Design review of a minibinder against a GYD domain-containing protein

The target was a GYD domain-containing protein from Planctomycetota, possibly a single domain of a longer chain. Its sequence was: MATFVMFGKYSPEALSQISAERTERFMKMINDLGGSVRAMYATLGNVDLVIVVDLPGVEQAAKASVTASRELGIHFSTHPAIAVKDFDQLVTS

The site combined β-strands with neighbouring helices and loops, offering nonpolar side chains interspersed with polar groups. The starting design was a helical minibinder of 85 residues: SGMLRAIVKFLIIYIFINAWDPEIERIQRQLERLFQGEVTKEALLRIQRALLAAFRRKKENGELPGAAEGVVVVEELIRRVERSN

The predicted pose of the binder on its target:
């Protein structure tokens, strides 16, 4: 199980099609991949949406990113992430 | 302006992520319509004030988890819009 951060940008078309049903489908898709959604944030700046997910690995993260982009109509950039405490452990070993 | 459109986009997504109440969802649709046209300061402030009033009522009545955060967020964004040129 690993953590990924998904950065999303909405097109005007995608923004007009926001719905609770799409959020529910996204949550289910993450769960079907064996993962979970930890948090979702609306943001101001270069990106519109930040989603933190846990997924089994890189293959599931790639599938999640492509599938969510198609179903939500949002441009996602997905990044592996490590908690700072775990990162500190890695670089001190 | 770019700032006003960015604030409208943020509020649409913010409400979508957090709000599940029919009153708040109706306000989200007003923001969606505003975003499709020219975003004026007056139109945005009008919608923001309606949103703030709705969040304040829900906070007071305990009807929506996160309403208190909604009040803080919307109050700050109103201040930014009021100061814009």
């Amino acid at each position: 199980m690993a953590t990924f951060v998904m950065f999303g940008k909405y097109s005007p078309e995608a923004l007009s099609q926001i719905s609770a049903e799409r959020t529910e489908r996204f949550m289910k898709m993450i769960n079907d991949l064996g993962g979970s959604v930890r948090a979702m944030y609306a943001t101001l700046g270069n990106v519109d949406l930040v989603i933190v997910v846990d997924l089994p690995g890189v293959e599931q993260a790639a599938k999640a990113s492509v599938t969510a982009s198609r179903e939500l109509g949002i441009h996602f950039s997905t990044h592996p992430a490590i908690a700072v405490k775990d990162f500190d452990q890695l670089v001190t070993s | 302006s770019g700032m006003l459109r960015a604030i409208v986009k943020f509020l649409i997504i913010y409400i979508f992520i957090n709000a599940w109440d029919p009153e708040i969802e109706r306000i989200q649709r007003q923001l969606e319509r505003l975003f499709q046209g020219e975003v004026t300061k007056e139109a945005l402030l009008r919608i923001q004030r309606a949103l703030l009033a709705a969040f304040r009522r829900k906070k007071e009545n305990g009807e929506l988890p996160g309403a208190a955060e909604g009040v803080v967020v919307v109050e700050e964004l109103i201040r930014r819009v009021e100061r814009s040129n």

The binder's first helix supplied most of the starting interface, lying across the target's M40 to L44 stretch and reaching target Y10, L15, I18, S19, T23, D48 and L49. Its second helix also met target L15. All structures and binding outcomes in this ranked series of variants were computed rather than measured. Each candidate was compared with the parent sequence, meaning the best design up to that point.

The first candidate carried K9H. Binder K9, in the first helix, lay against target L15 and D48 and formed a salt bridge with D48. With this substitution, predicted binding went down, and it was not kept. The variant could not be placed reliably on the target. Histidine is shorter than lysine and mostly uncharged at neutral pH, so loss of the salt bridge was a likely cause.

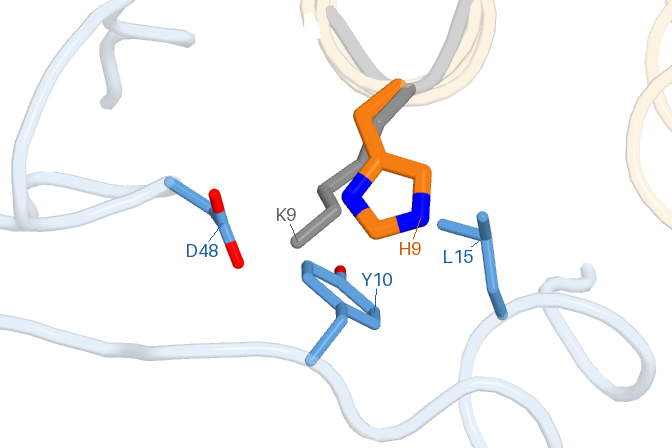
K9H is overlaid on the parent's pose, with the old side chain in gray, the new one in orange and target Y10, L15 and D48 in blue. Only one of the repeated predictions is pictured each time, with dashes for its possible hydrogen bonds; the text counts only contacts that most of the models share.

F35Y added a hydroxyl to a ring in the binder's second helix that rested on target L15. With it installed, the design was predicted to be an equivalent binder, and the parent sequence stayed. The tyrosine still rested on target L15, suggesting that the ring made the contact and the hydroxyl mattered little.

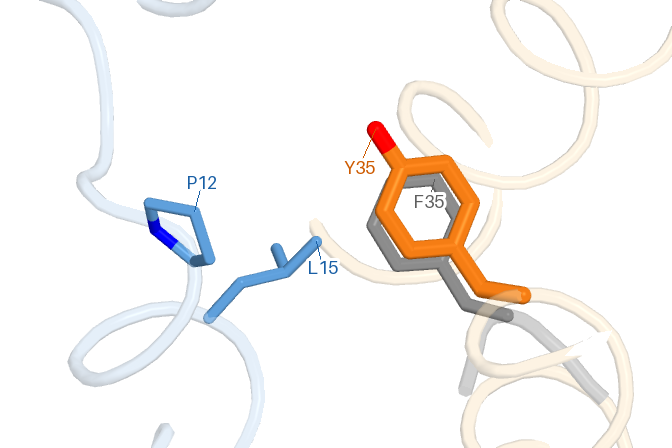
F35Y is shown with target P12 and L15.

A6R replaced a small first-helix residue that only grazed target L44. Carrying it, the binder was expected to bind like the parent sequence, which was retained. The arginine brushed target L44 and G45, and binder I7 gained contact with L44. Position 6 appeared to lie at the rim, where a long side chain could fit without contributing much.

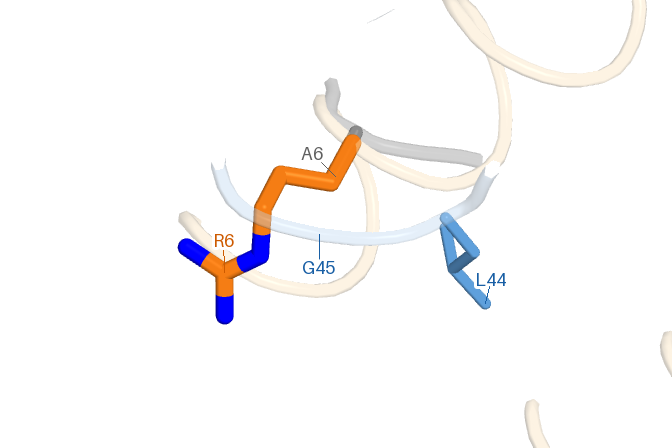
A6R is shown with target L44 and G45.

F35M exchanged the binder's ring on target L15 for a flexible, nonpolar chain. Computed binding held steady, and the substitution was not adopted. Methionine made only glancing contact with target L15, which suggested that close packing from this position was dispensable.

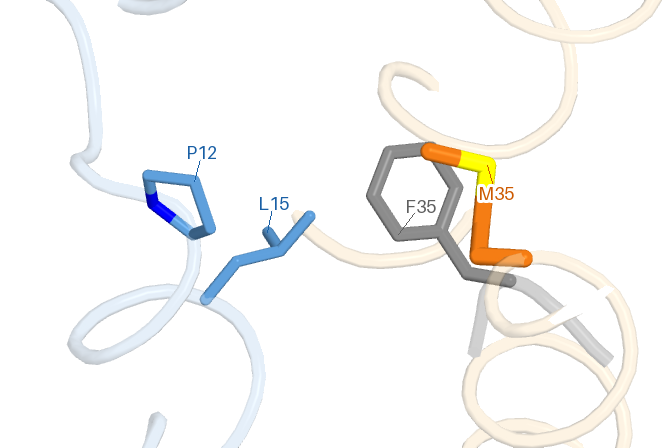
F35M is shown beside target P12 and L15.

E32V changed a second-helix glutamate that lightly touched target L15 and S16. This binder was predicted to bind more avidly than the parent sequence, and E32V was carried forward. The valine settled against target S16. A compact, uncharged side chain probably fitted here without the cost of stripping water from a carboxylate.

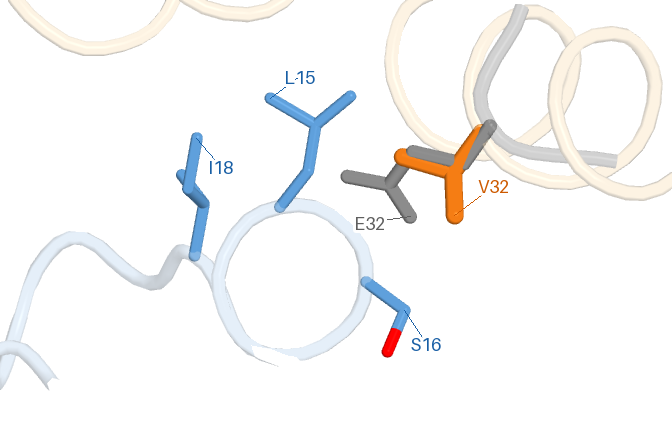
E32V is shown with target L15, S16 and I18.

F16L altered a first-helix residue whose ring lay against target I18, S19 and T23. Predicted binding went up, and F16L joined E32V in the parent sequence. Leucine kept the contacts with target I18 and S19 but not T23, while binder R29 gained a hydrogen bond to the backbone of target I18. The smaller side chain may have let the binder sit more comfortably against this loop.

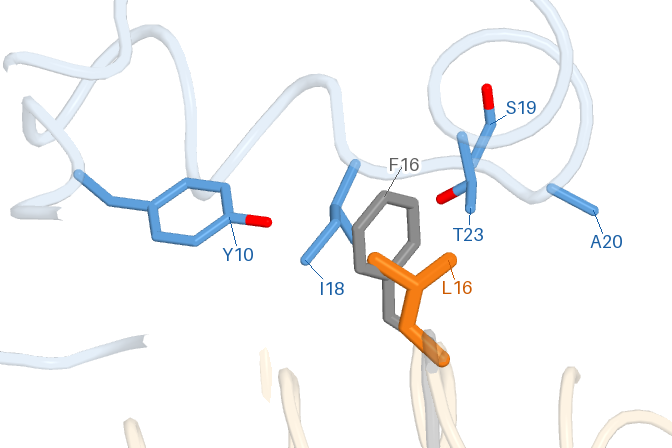
F16L is shown with target Y10, I18, S19, A20 and T23.

The next candidate combined K9H, I17V and V32D. In the binder, K9 paired with target D48, I17 in the first helix nestled among target M40, Y41, A42 and L49, and V32 met target S16. With these installed, the design was predicted to be a far inferior binder and was set aside. No dependable bound arrangement emerged. K9H had already been unfavorable alone. Shortening position 17 and returning an acid to position 32 may have added to the loss, but their effects could not be separated.

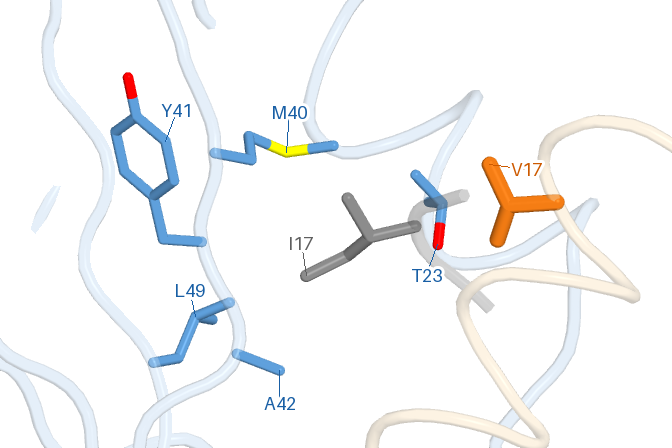
I17V is overlaid on the parent's pose near target M40, Y41, A42 and L49.

F10M, I13Y and L16Y were made together in the first helix. Binder F10 covered target A42, T43 and L44; binder I13 sat among target Y10, L15, A42 and D48; and binder L16 met target I18 and S19. Carrying all three, the binder was expected to bind far worse than the parent sequence, and none was kept. Its placement was uncertain. Crowding by the tyrosines was plausible, as was the loss of the broad ring at position 10, but no single substitution could be blamed.

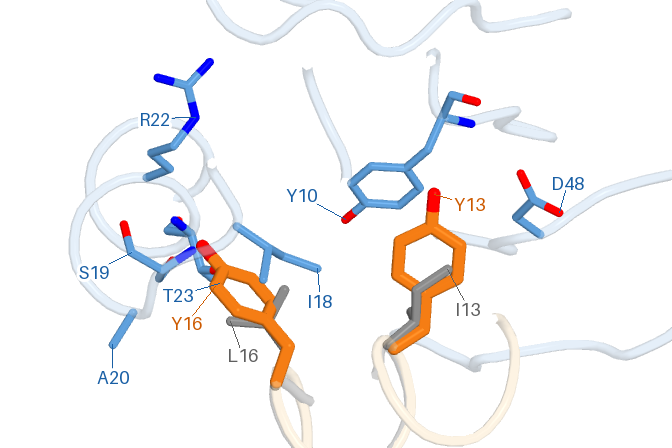
I13Y and L16Y are overlaid on the parent's pose near target Y10, I18, S19, T23 and D48.

I12W enlarged a first-helix residue that, in this parent sequence, touched target L15 and I18. Modelled binding deteriorated sharply, and the candidate was dropped. There was no trustworthy complex from which to read new contacts. Both side chains are hydrophobic, so the likely difficulty was fitting a bulky indole into a space suited to isoleucine.

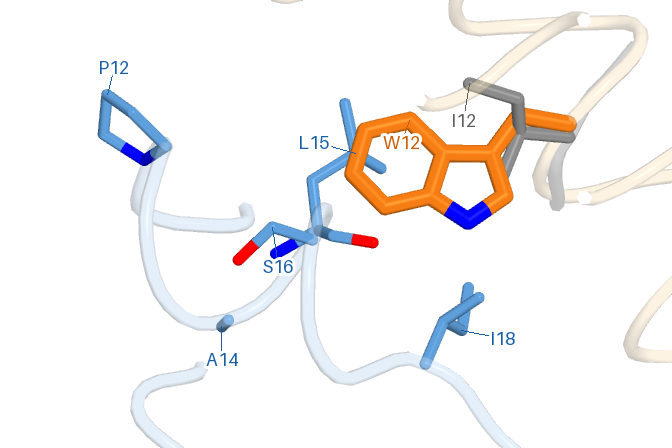
I12W is overlaid on the parent's pose near target P12, A14, L15, S16 and I18.

Another candidate combined K9L, I17V and L77H. Binder K9 made the salt bridge to target D48, binder I17 lay on the target's strands, and binder L77, in the fourth helix, skimmed target L44. This binder was predicted to bind far less avidly than the parent sequence, which remained in place. Its position on the target could not be settled. Leucine cannot pair with an aspartate, so the result was consistent with a need for charge at position 9, although the other substitutions could also have been responsible.

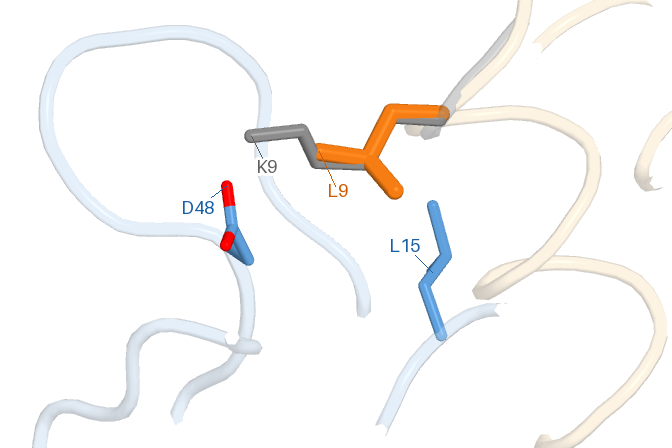
K9L is overlaid on the parent's pose beside target L15 and D48.

Y14F, L16E and F35Y came as a set. Binder Y14, in the first helix, grazed target A42, binder L16 lay against target I18 and S19, and binder F35 rested on target L15. Predicted binding went up, and all three entered the parent sequence. Binder F14 and Y35 kept the contacts of their predecessors, whereas E16 now lay against target Y10 and R22, forming a hydrogen bond with the tyrosine and a salt bridge with the arginine. Binder Q28 gained contact with target I18, and binder R29 lost its hydrogen bond to that residue's backbone. The glutamate's polar pairing was the most plausible explanation, since F35Y alone had been neutral earlier, but this candidate did not isolate it.

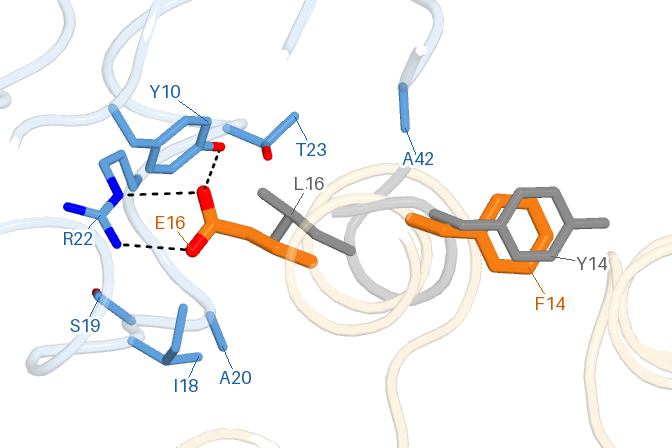
L16E and Y14F are shown with target Y10, I18, S19, R22 and A42.

E16D shortened the binder's acidic side chain at target Y10 and R22 by one methylene. With it installed, the design was predicted to be an inferior binder, so glutamate stayed. Aspartate preserved the hydrogen bond to target Y10 and the salt bridge, and its backbone gained a hydrogen bond to target T23, but it no longer packed against target R22. Charge alone seemed insufficient, with glutamate's extra reach probably allowing a better fit.

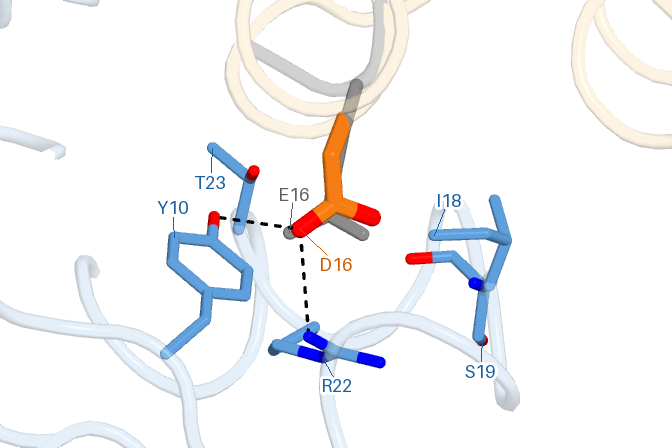
E16D is shown with target Y10, R22 and T23.

A6K put lysine in place of the binder alanine that skimmed target L44. Carrying it, the binder was expected to bind like the parent sequence, and it was not taken forward. Lysine lightly touched target L44 and G45. Elsewhere, binder R29 came against target I18 and binder E16 lost its packing with target Y10. As with arginine, a positive charge at this edge apparently found no useful partner.

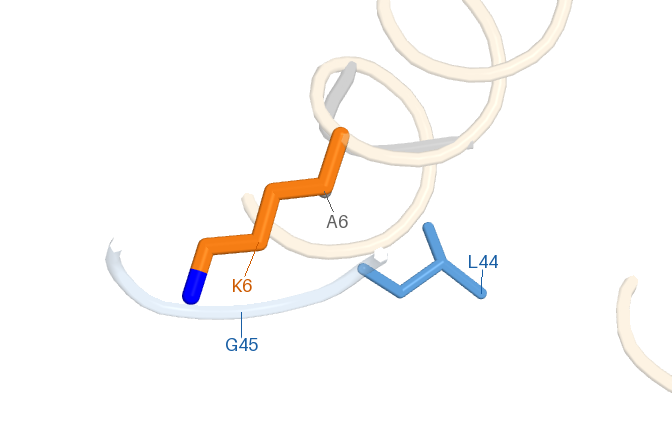
A6K is shown beside target L44 and G45.

F10Y added a hydroxyl to the binder ring covering target A42, T43 and L44. Computed binding held steady, and phenylalanine was retained. The new tyrosine covered the same residues, suggesting that this surface accepted either ring.

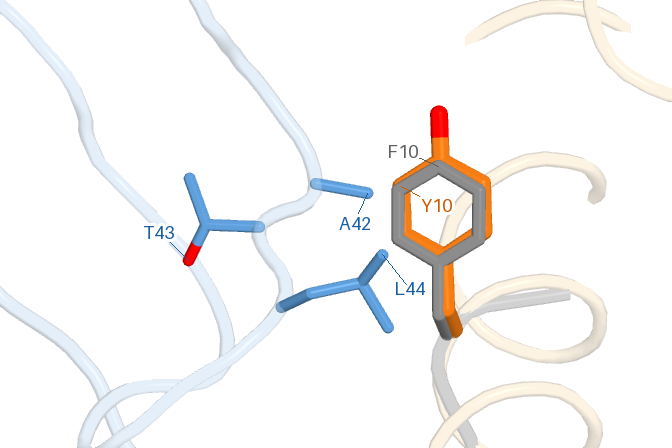
F10Y is shown with target A42, T43 and L44.

E16W, E25A and Q28H were tried together. Binder E16 paired with target Y10 and R22. In the binder's second helix, E25 had no lasting contact with the target and Q28 leaned on target I18. This binder was predicted to bind far less avidly than the parent sequence and was discarded. Tryptophan spread across target Y10, I18, S19, T23, M40 and L49, with hydrogen bonds to T23 and the S19 backbone. Binder A25 stayed clear of the target, and H28 still met target I18. Losing the salt bridge to target R22 may have outweighed the broader contact, although the accompanying substitutions could have contributed.

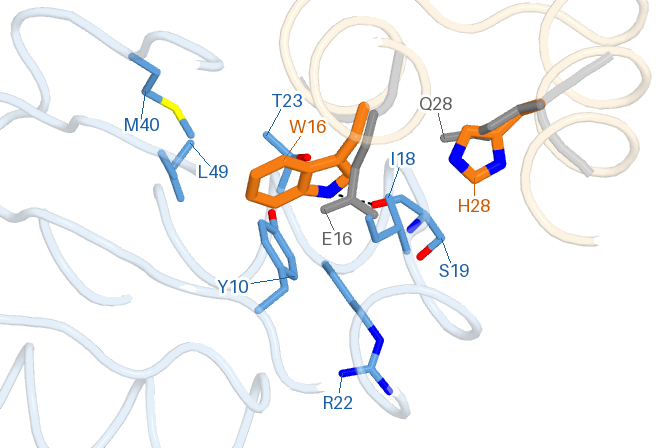
E16W and Q28H are shown with target Y10, I18, S19, R22, T23, M40 and L49.

V32F placed an aromatic ring where the binder's valine met target S16. Predicted binding went down, and valine was kept. Phenylalanine reached target L15 as well as S16, but binder E16 lost its packing against target R22. The added bulk may have shifted the binder enough to disturb that pairing, which would make compactness important at position 32.

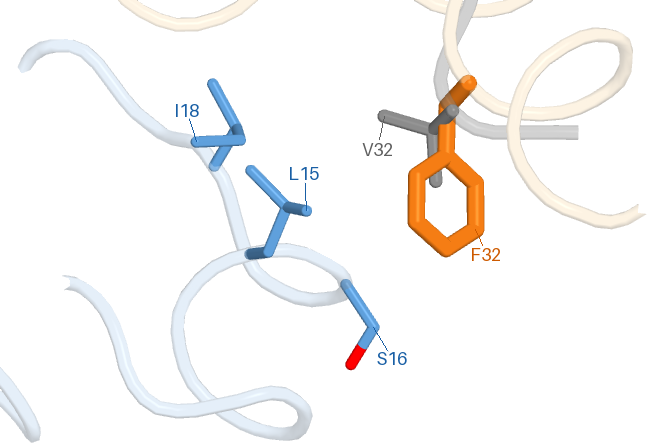
V32F is shown with target L15, S16 and I18.

E16Y, made alone, replaced the binder glutamate that engaged target Y10 and R22. With it installed, the design was predicted to be a far inferior binder, and the parent sequence stood. The new ring lay along target I18, S19, A20 and T23, with hydrogen bonds to T23 and to the backbones of S19 and T23. Its predecessor's contacts with target Y10 and R22 were gone, and binder Q28 lost its contact with target I18. Like phenylalanine and tryptophan at this position, tyrosine lay against the loop, apparently a poor exchange for glutamate's charge pairing.

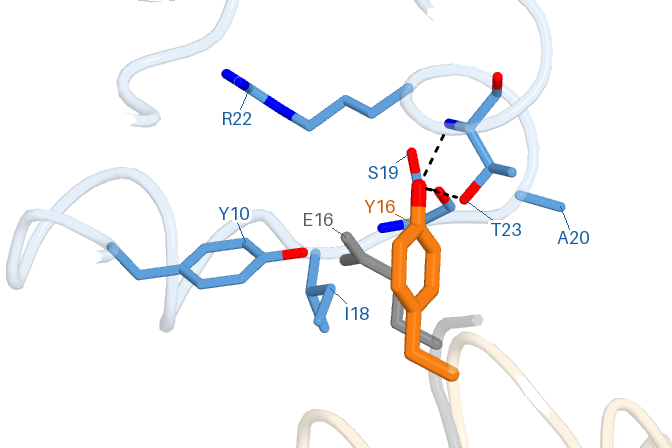
E16Y is shown with target Y10, I18, S19, A20, R22 and T23.

L4E, F14Y and Q36E formed another candidate. In the binder's first helix, L4 had no consistent target contact and F14 grazed target A42, while Q36 in its second helix brushed target S16. Carrying these, the binder was expected to bind like the parent sequence, which was left unchanged. Binder E4 remained off the interface, Y14 and E36 kept the same faint contacts, and E16 lost its packing with target Y10. The substituted positions were probably too peripheral to matter much, and the tolerated return of Y14 supported the inference that L16E accounted for the earlier gain.

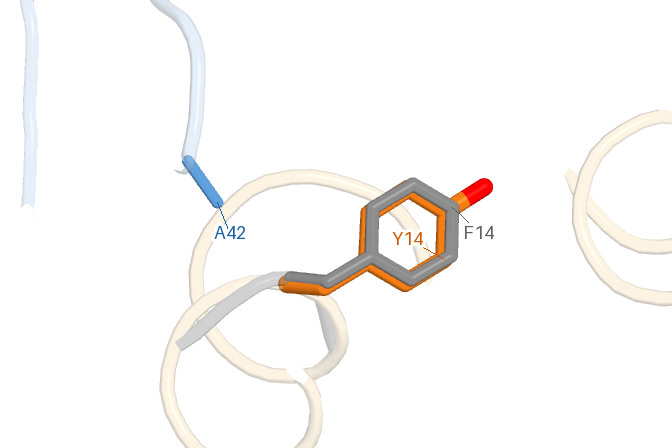
F14Y is shown beside target A42.

The best design overall carried Y14F, F16E, E32V and F35Y relative to the start. It ranked far above the starting design in predicted binding, and its interface was modelled with confidence. Its sequence was: SGMLRAIVKFLIIFIEINAWDPEIERIQRQLVRLYQGEVTKEALLRIQRALLAAFRRKKENGELPGAAEGVVVVEELIRRVERSN

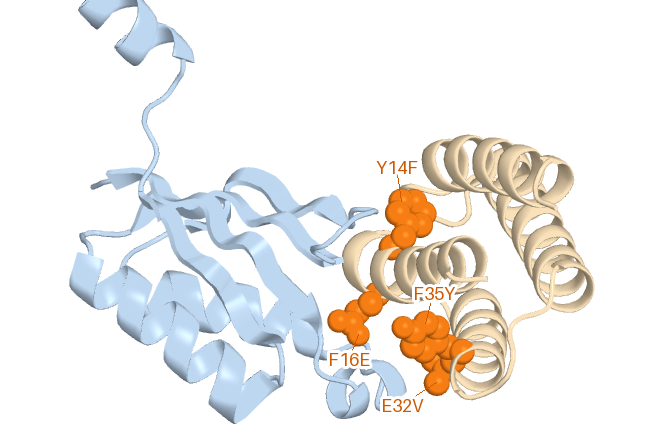
The whole final complex is shown with the target in pale blue, the binder in pale orange and the side chains that differ from the start as orange spheres.

Taken together, the predictions favored a first helix with a nonpolar face flanked by complementary charges. That face comprised an aromatic ring at binder position 10 over target A42 to L44, isoleucine at 12 against target L15, isoleucine at 13 among target Y10, L15, A42 and D48, and isoleucine at 17 on target M40 to A42 and L49. Positions 13 and 17 were changed only in combinations, so their preferences were less certain. The favored charges were lysine at 9 for target D48 and glutamate at 16, long enough to lie against target R22 while hydrogen bonding to target Y10. Around this core, a compact valine at binder position 32 suited target S16, binder Q28 met target I18, and binder W20, in a loop, rested on target A20. Binder positions 4, 6, 14, 35 and 36 tolerated the substitutions tried. The predictions argued against giving up either salt bridge, shortening the acid at 16, or placing bulky aromatic side chains at 12, 16 or 32, even where the larger residue touched more of the target.